# Review of a minibinder against Methylacidiphilum peroxiredoxin

The target was a peroxiredoxin from Methylacidiphilum.

Target sequence: MIKILTFILTVSRQSSRYQQFLEKLFFYHNQGYQIYIFCLDEGVKEIESLATLAEGVHVLGCAYANQARSLPVIEKATYGGLGLLADLIFGSDLIMAF

Starting binder: MSKKEIIKVAKILGEELIEELAKNGVDEKNIEKIQKEVDELEKFLEVMAEKVEEEEDLEKIVSSILDELFEQAQEMIKAEKEKKQ

Folding the sequences together gives this model.
């Protein structure tokens, strides 16, 4: 049975929490989890780099936060609001926030 | 704060946000847009609290969501004030 982990990412790489996030991401990915990363706030800055990181890592983001920061829309990422986040929360086995 | 307290505060702030929009004359369609987002947050708050291990992580998520909704609301209020000039 495949386990699903959703990360809620609120920080960019300028935060020391970002390295902690990456460590957990790779640990659980190596354990065989399907990984979703929902980017909020400053986390939307990392969508582009995260979208091409690895197989089984799916990147999503807050459309408002992305537009407010004048960031490009990344084709491989999915954008939405709190309804999209809700779908992830209800569908995930585990949730972590950074 | 405890997870239950975080949930209670989030619900109160969501209600206050809607009241602030109405008080400042934001049109009903824009208020409804924000109301739908607040409703979505309330739907998943308790499930999220069960799945997030640390109270501090839950508080951070909720704060980030509410901060973005408040920013949207402030932009709507600013736009309404500019219509009256």
């Amino acid at each position: 049975m495949i386990k699903i982990l959703t990360f809620i990412l609120t920080v960019s790489r300028q935060s020391s929490r970002y390295q902690q996030f990456l460590e957990k991401l790779f640990f659980y990915h190596n354990q065989g989890y399907q990984i979703y990363i929902f980017c909020l706030d400053e986390g939307v800055k990392e969508i582009e780099s995260l979208a091409t990181l690895a197989e089984g890592v799916h990147v999503l983001g807050c459309a408002y936060a992305n537009q407010a920061r004048s960031l490009p829309v990344i084709e491989k990422a999915t954008y939405g609001g709190l309804g999209l986040l809700a779908d992830l929360i209800f569908g995930s086995d585990l949730i972590m926030a950074f | 704060m405890s997870k239950k307290e975080i949930i209670k505060v989030a619900k109160i702030l969501g209600e206050e946000l809607i009241e602030e929009l109405a008080k400042n004359g934001v049109d009903e369609k824009n208020i409804e847009k924000i109301q739908k987002e607040v409703d979505e947050l309330e739907k998943f708050l308790e499930v999220m609290a069960e799945k997030v291990e640390e109270e501090e992580d839950l508080e951070k998520i909720v704060s980030s969501i509410l901060d973005e909704l408040f920013e949207q609301a402030q932009e709507m209020i600013k736009a309404e004030k500019e219509k009256k000039q």

Every structure and binding outcome here came from computational prediction, and none was measured in an experiment.

## 1. M48L and K83A

Binder M48, in helix 2, rested against target I89, while K83 in helix 3 had no lasting contact. What these edits did to predicted binding was improve it greatly, and the variant became the working design.

L48 still lay against target I89, and A83 stayed clear. Leucine is less flexible than methionine and alanine favors helices, but the contacts did not explain the gain or assign it to either edit.

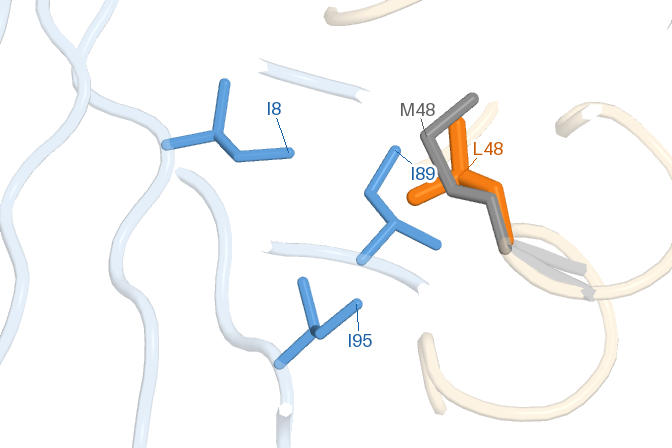
M48L beside target I8, I89 and I95, with the old side chain gray, the new one orange and target residues blue. Throughout, dashed lines are the polar contacts of just the one model drawn; a bond that most other predictions lack is treated as absent in the text.

## 2. F44M, E71K and E75M

Binder F44, in helix 2, covered target L82, L85, A86, I89 and F90. In helix 3, E71 grazed target Y64 and E75 hydrogen-bonded to it. Relative to the working design, predicted affinity was sharply lowered, and the edits were dropped.

M44 no longer reached target F90, and M75 lost the hydrogen bond. Binder K71 and K60 sat near target R69 and R17, respectively. Thinner packing and repulsion between positive charges may both have contributed.

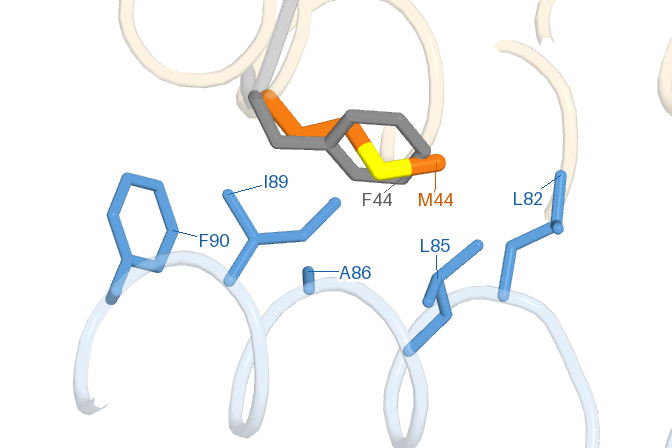
F44M among target L82, L85, A86, I89 and F90.

## 3. I61L, E71L and E75D

Binder I61, in helix 3, nestled against target I8 and A97, with E71 brushing target Y64 and E75 hydrogen-bonded to it. Bearing these substitutions, the binder was predicted to bind far less strongly, and the variant was set aside.

No reliable bound arrangement emerged, leaving the cause uncertain. Leucine's different branching may have fitted poorly, or the shorter aspartate may have fallen short of the tyrosine.

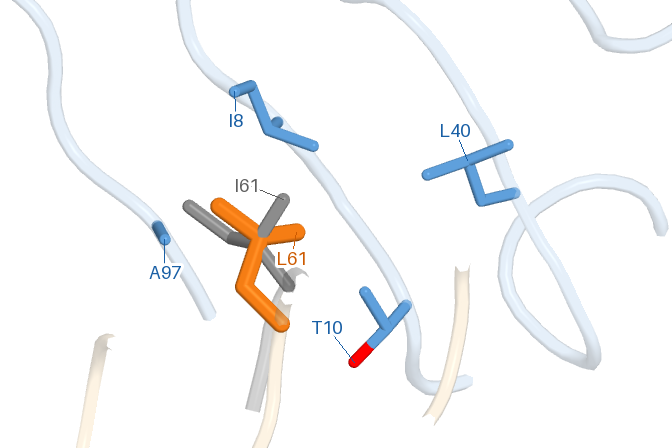
I61L near target I8, T10, L40 and A97.

## 4. L45S, I65A and Q72K

Binder L45, in helix 2, had no regular target contact. In helix 3, I65 touched target L82 and Q72 touched target Y64. With these edits introduced, binding was expected to weaken greatly, so the working design stood.

A65 still met target L82 and binder L69 joined it, but binder E37 and E40 lost it. K72 left target Y64, and binder K60 approached the like-charged target R17. Shrinking two hydrophobic side chains may have loosened both the interface and the binder's own fold.

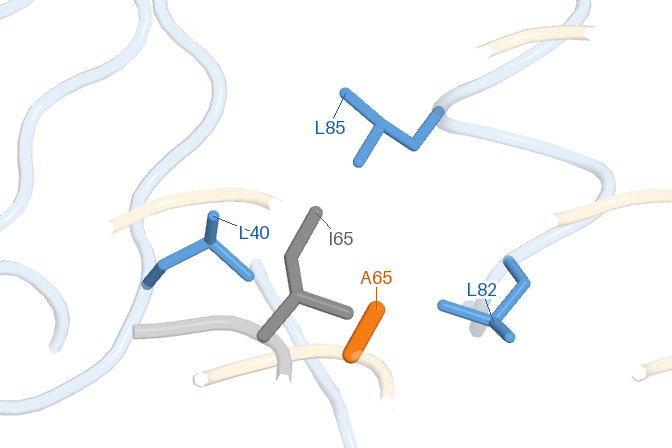
I65A near target L40, L82 and L85.

## 5. E40K, F44T and K60A

Binder E40, in helix 2, lay against target L82 and G83, beside the patch covered by F44. K60, in helix 3, hydrogen-bonded to target T10. The predicted effect on binding was a large reduction, and no edit was kept.

K40 only skimmed target G83, T44 lost target L82 and L85, and A60 made no lasting contact. Binder I65 gained target L85, but E37 and E75 lost their hydrogen bonds. Like methionine, threonine covered less than phenylalanine, suggesting that this patch suited a broad ring.

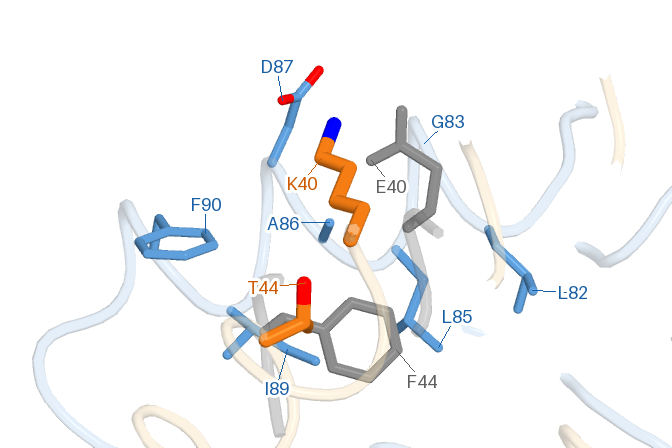
F44T and E40K with target L82, G83, L85, A86, D87, I89 and F90.

## 6. I61F, E68K and E71Y

In helix 3, binder I61 contacted target I8 and A97, and E71 grazed target Y64. E68 hydrogen-bonded to the backbone of target D41, despite their shared charge. Modelled affinity fell steeply, and the variant was discarded.

The binder found no dependable placement. Lysine could in principle have paired with target D41, but any benefit may have been outweighed by crowding from the new rings.

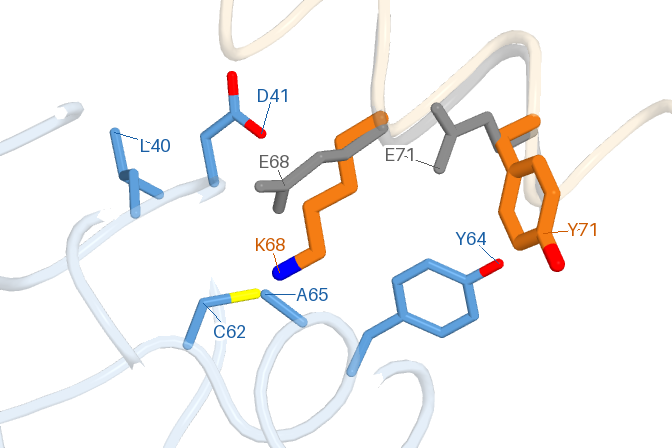
E68K and E71Y laid onto the earlier design's pose, near target L40, D41, C62, Y64 and A65.

## 7. K51E and E71M

Binder K51, at the end of helix 2, hydrogen-bonded to the backbone of target I89 and S92 and leaned on target I95. E71 lightly touched target Y64. Carrying these edits, the binder was predicted to hold the target much less tightly, and neither was retained.

The complex could not be modelled with confidence. Lysine can donate hydrogen bonds to backbone carbonyls where a target helix ends, and glutamate cannot, which offered a plausible cause.

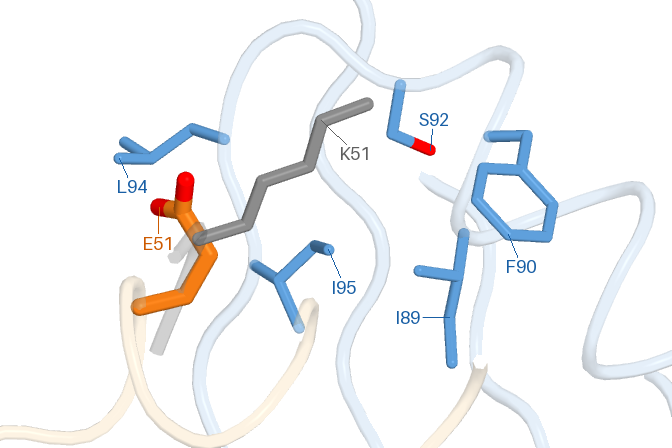
K51E near target I89, F90, S92, L94 and I95.

## 8. K51Y and I65V

Binder K51 bonded to the backbone of target I89 and S92, while I65 rested on target L82. Once both were replaced, computed binding weakened severely, and the working design remained.

No trustworthy pose resulted. Tyrosine's rigid ring and neutral hydroxyl were probably a poor substitute for a flexible, charged donor, although the smaller valine may also have cost packing.

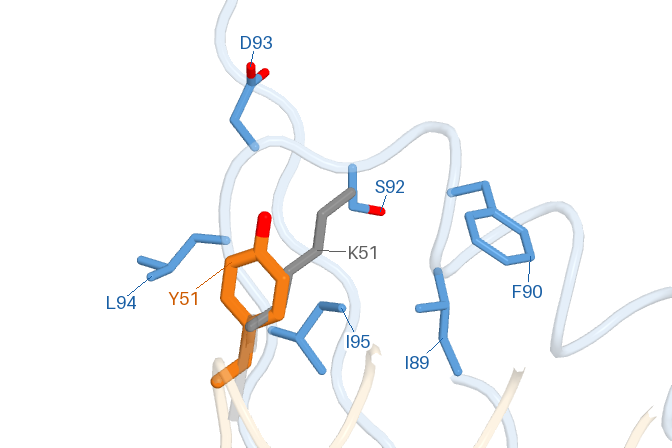
K51Y near target I89, F90, S92, D93, L94 and I95.

## 9. E37M and K51L

Binder E37, in helix 2, touched target L82 and hydrogen-bonded to its backbone, as K51 did to the backbone of target I89 and S92. What the variant did to predicted binding was reduce it greatly, and it was not adopted.

The binder's position was again unresolved. Neither new side chain could replace those hydrogen bonds, and the pattern across variants pointed toward K51, though it never changed alone.

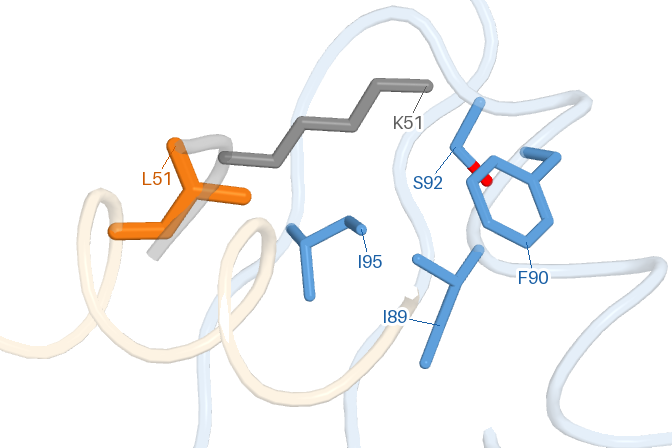
K51L near target I89, F90, S92 and I95.

## 10. E40I and E71S

Binder E40 lay against target L82 and G83, and E71 made only glancing contact with target Y64. Predicted affinity was raised, and this variant became the working design.

I40 kept both neighbors, while S71 settled against target Y64. Isoleucine plausibly suited the nonpolar surface better than a charged side chain, and serine may have let the tyrosine approach more closely. Their contributions could not be separated.

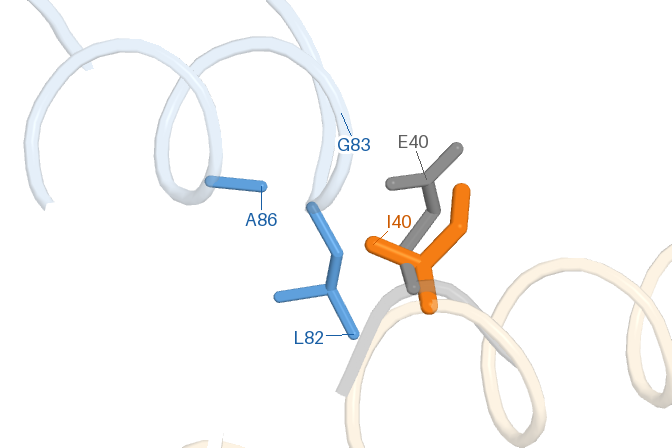
E40I beside target L82, G83 and A86.

## 11. V47T, Q72M and K78Q

Binder V47, in helix 2, touched target I89 and F90. In helix 3, Q72 met target Y64 and K78 had no steady partner. With these substitutions, the binder was expected to bind about as strongly as before, and they were not carried forward.

T47 and M72 preserved the contacts, and Q78 added none. Threonine closely matches valine in shape, which probably explained the retained packing.

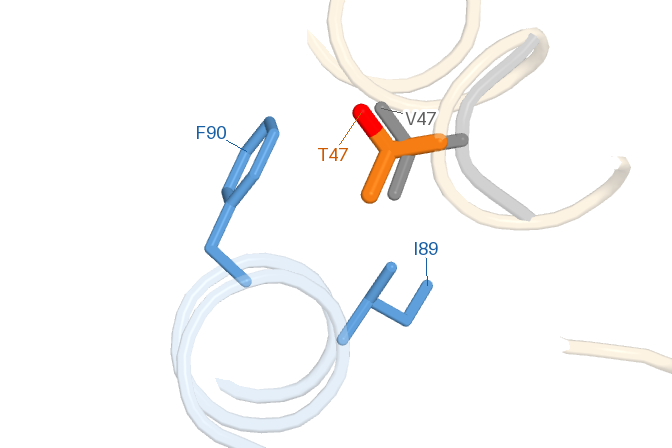
V47T against target I89 and F90.

## 12. K60I, Q72K and E80Q

In helix 3 of the working design, K60 only brushed target T10, Q72 rested on target Y64, and E80 had no persistent contact. When these edits were introduced, modelled binding improved, and all were carried into a new working design.

I60 packed against target T10 and A97, K72 kept target Y64, and Q80 stayed clear. Binder K51 added hydrogen bonds to the backbone of target F90 and I95, the latter through its own backbone. Meanwhile, binder E37 lost target L82 and I40 lost target G83.

Isoleucine may have helped by adding nonpolar contact and removing a positive charge near target R17, but no edit was isolated. Q72K had also appeared in variant 4, so it did not necessarily impair predicted binding.

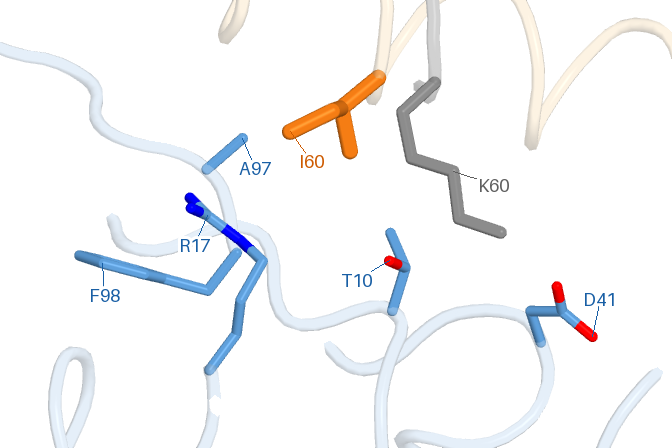
K60I near target T10, R17, D41, A97 and F98.

## 13. D27P and V47T

Binder D27 sat in a loop without steady target contact, and V47 now touched only target F90. The effect on predicted binding was essentially nothing, and the working design stood.

P27 stayed clear of the target. T47 reached both target I89 and F90, and binder I40 regained target G83, but these additions were apparently too minor to matter.

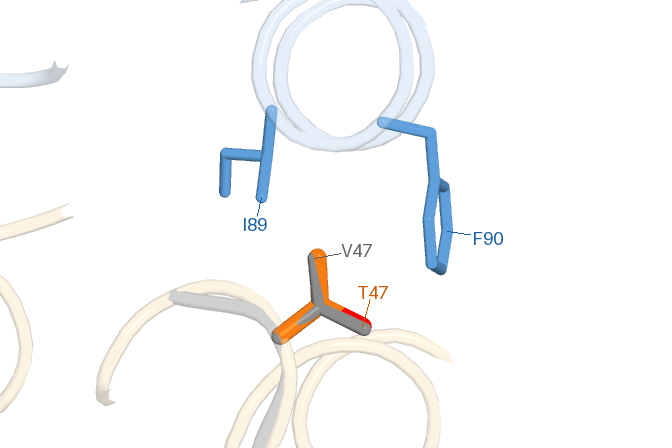
V47T beside target I89 and F90.

## 14. L13K and E68L

Binder L13, in helix 1, had no regular target contact, while E68 skimmed target L40, C62, Y64 and A65. Computed affinity was neither appreciably raised nor lowered, and the edits were left behind.

L68 packed against target C62 and Y64, binder S64 gained a hydrogen bond to target D41, and K13 made no lasting contact. Position 68 seemed to tolerate a hydrophobic residue, though the edits could have offset each other.

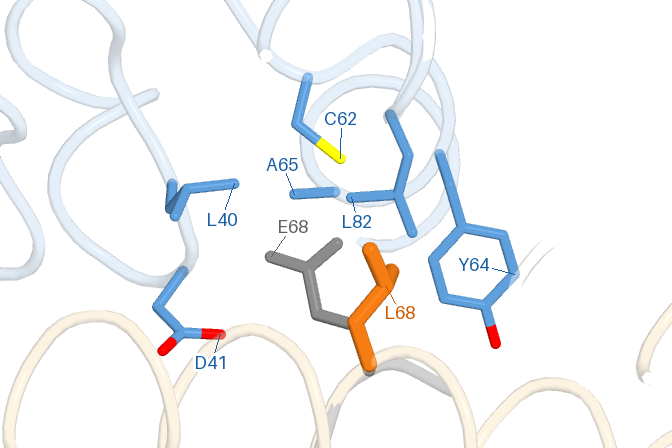
E68L among target L40, D41, C62, Y64, A65 and L82.

## 15. V47T and S64K

Binder V47 contacted target F90, and S64 in helix 3 grazed target T10, L40 and D41. Bearing these edits, the binder had about the same predicted strength, so neither was taken up.

K64 formed a salt bridge with target D41 and touched target T10, which binder I60 lost. T47 added target I89, and binder I40 regained target G83. The salt bridge may have been offset by the lost isoleucine contact.

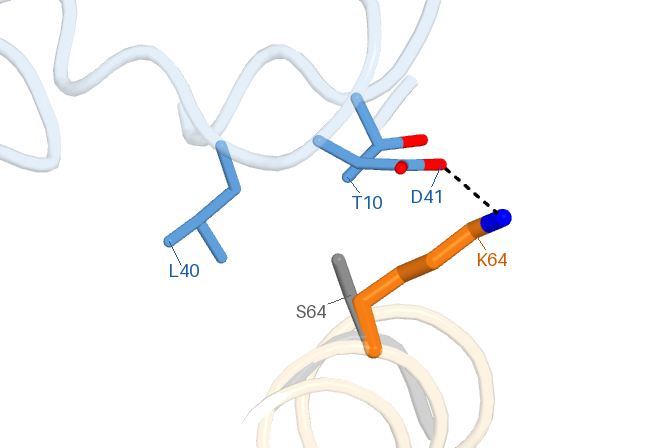
S64K near target T10, L40 and D41.

## 16. I61E, L69M and K72L

Along helix 3, binder I61 met target I8 and A97, L69 met target L82, and K72 met target Y64. With all three replaced, binding was predicted to weaken drastically, and the variant was dropped.

No credible docked structure emerged. Burying glutamate against nonpolar residues would be costly. Together with the leucine and phenylalanine variants, this suggested a site selective for both shape and hydrophobicity, although other edits always came along.

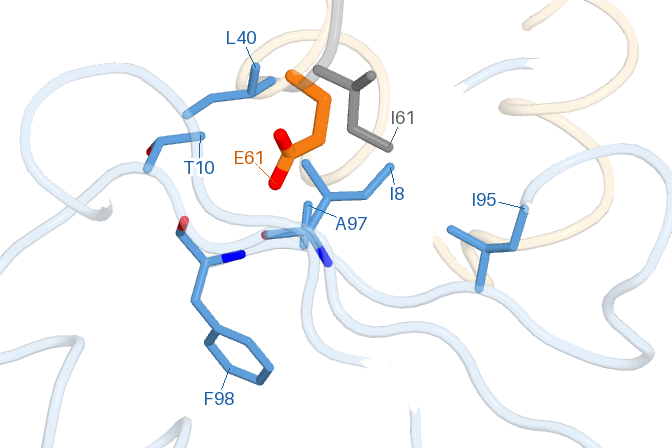
I61E laid onto the earlier design's pose, near target I8, T10, L40, I95, A97 and F98.

## 17. L48M and K51S

Binder L48 lay against target I89 and I95. K51 hydrogen-bonded to the backbone of target I89, F90, S92 and I95. What these edits did to modelled binding was reduce it sharply, and the working design was retained.

M48 kept only target I89, and S51 merely rested on target I95, without hydrogen bonds. Binder D57 also lost its bond to the backbone of target A97. Serine was probably too short to replace lysine, though restoring methionine may have shared the blame.

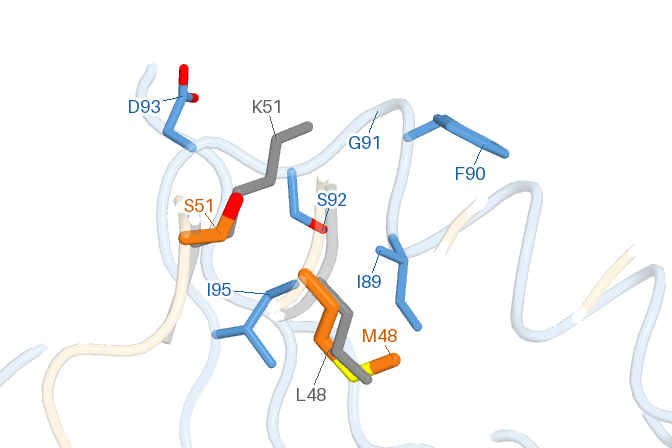
K51S and L48M with target I89, F90, G91, S92, D93 and I95.

## The final design

Variant 12 was the best overall, with a confidently modelled interface and far better predicted binding than the start. It carried E40I, M48L, K60I, E71S, Q72K, E80Q and K83A.

Final sequence: MSKKEIIKVAKILGEELIEELAKNGVDEKNIEKIQKEVDILEKFLEVLAEKVEEEEDLEIIVSSILDELFSKAQEMIKAQKEAKQ

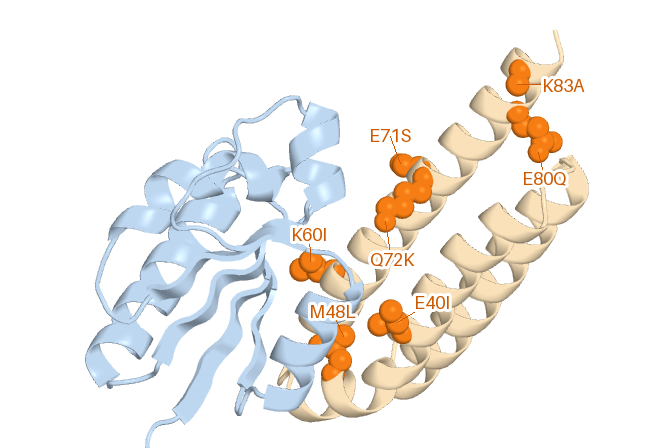
The whole final complex, with the target pale blue, the binder pale orange and side chains that differ from the start as orange spheres.

## What the predictions favored

Since edits always came in groups, these preferences were inferences. The predictions favored hydrophobic cover over target L82, L85, A86, I89, F90 and I95, supplied by binder I40, F44, L48, I65 and L69, with a broad ring at 44. They also favored isoleucines at binder 60 and 61, against target I8, T10 and A97.

The best-supported polar feature was binder K51, a long, positive donor reaching the backbone of target I89, F90 and S92. Binder D57 bonded to the backbone of target A97, while a small S71, K72 and a hydrogen-bonding E75 surrounded target Y64.

Threonine at binder 47, lysine at 64 and leucine at 68 appeared tolerated, without predicted benefit. The changes to avoid were those that recurred in variants with much weaker predicted binding: replacing binder K51, I61 or E75, and shrinking F44 or I65.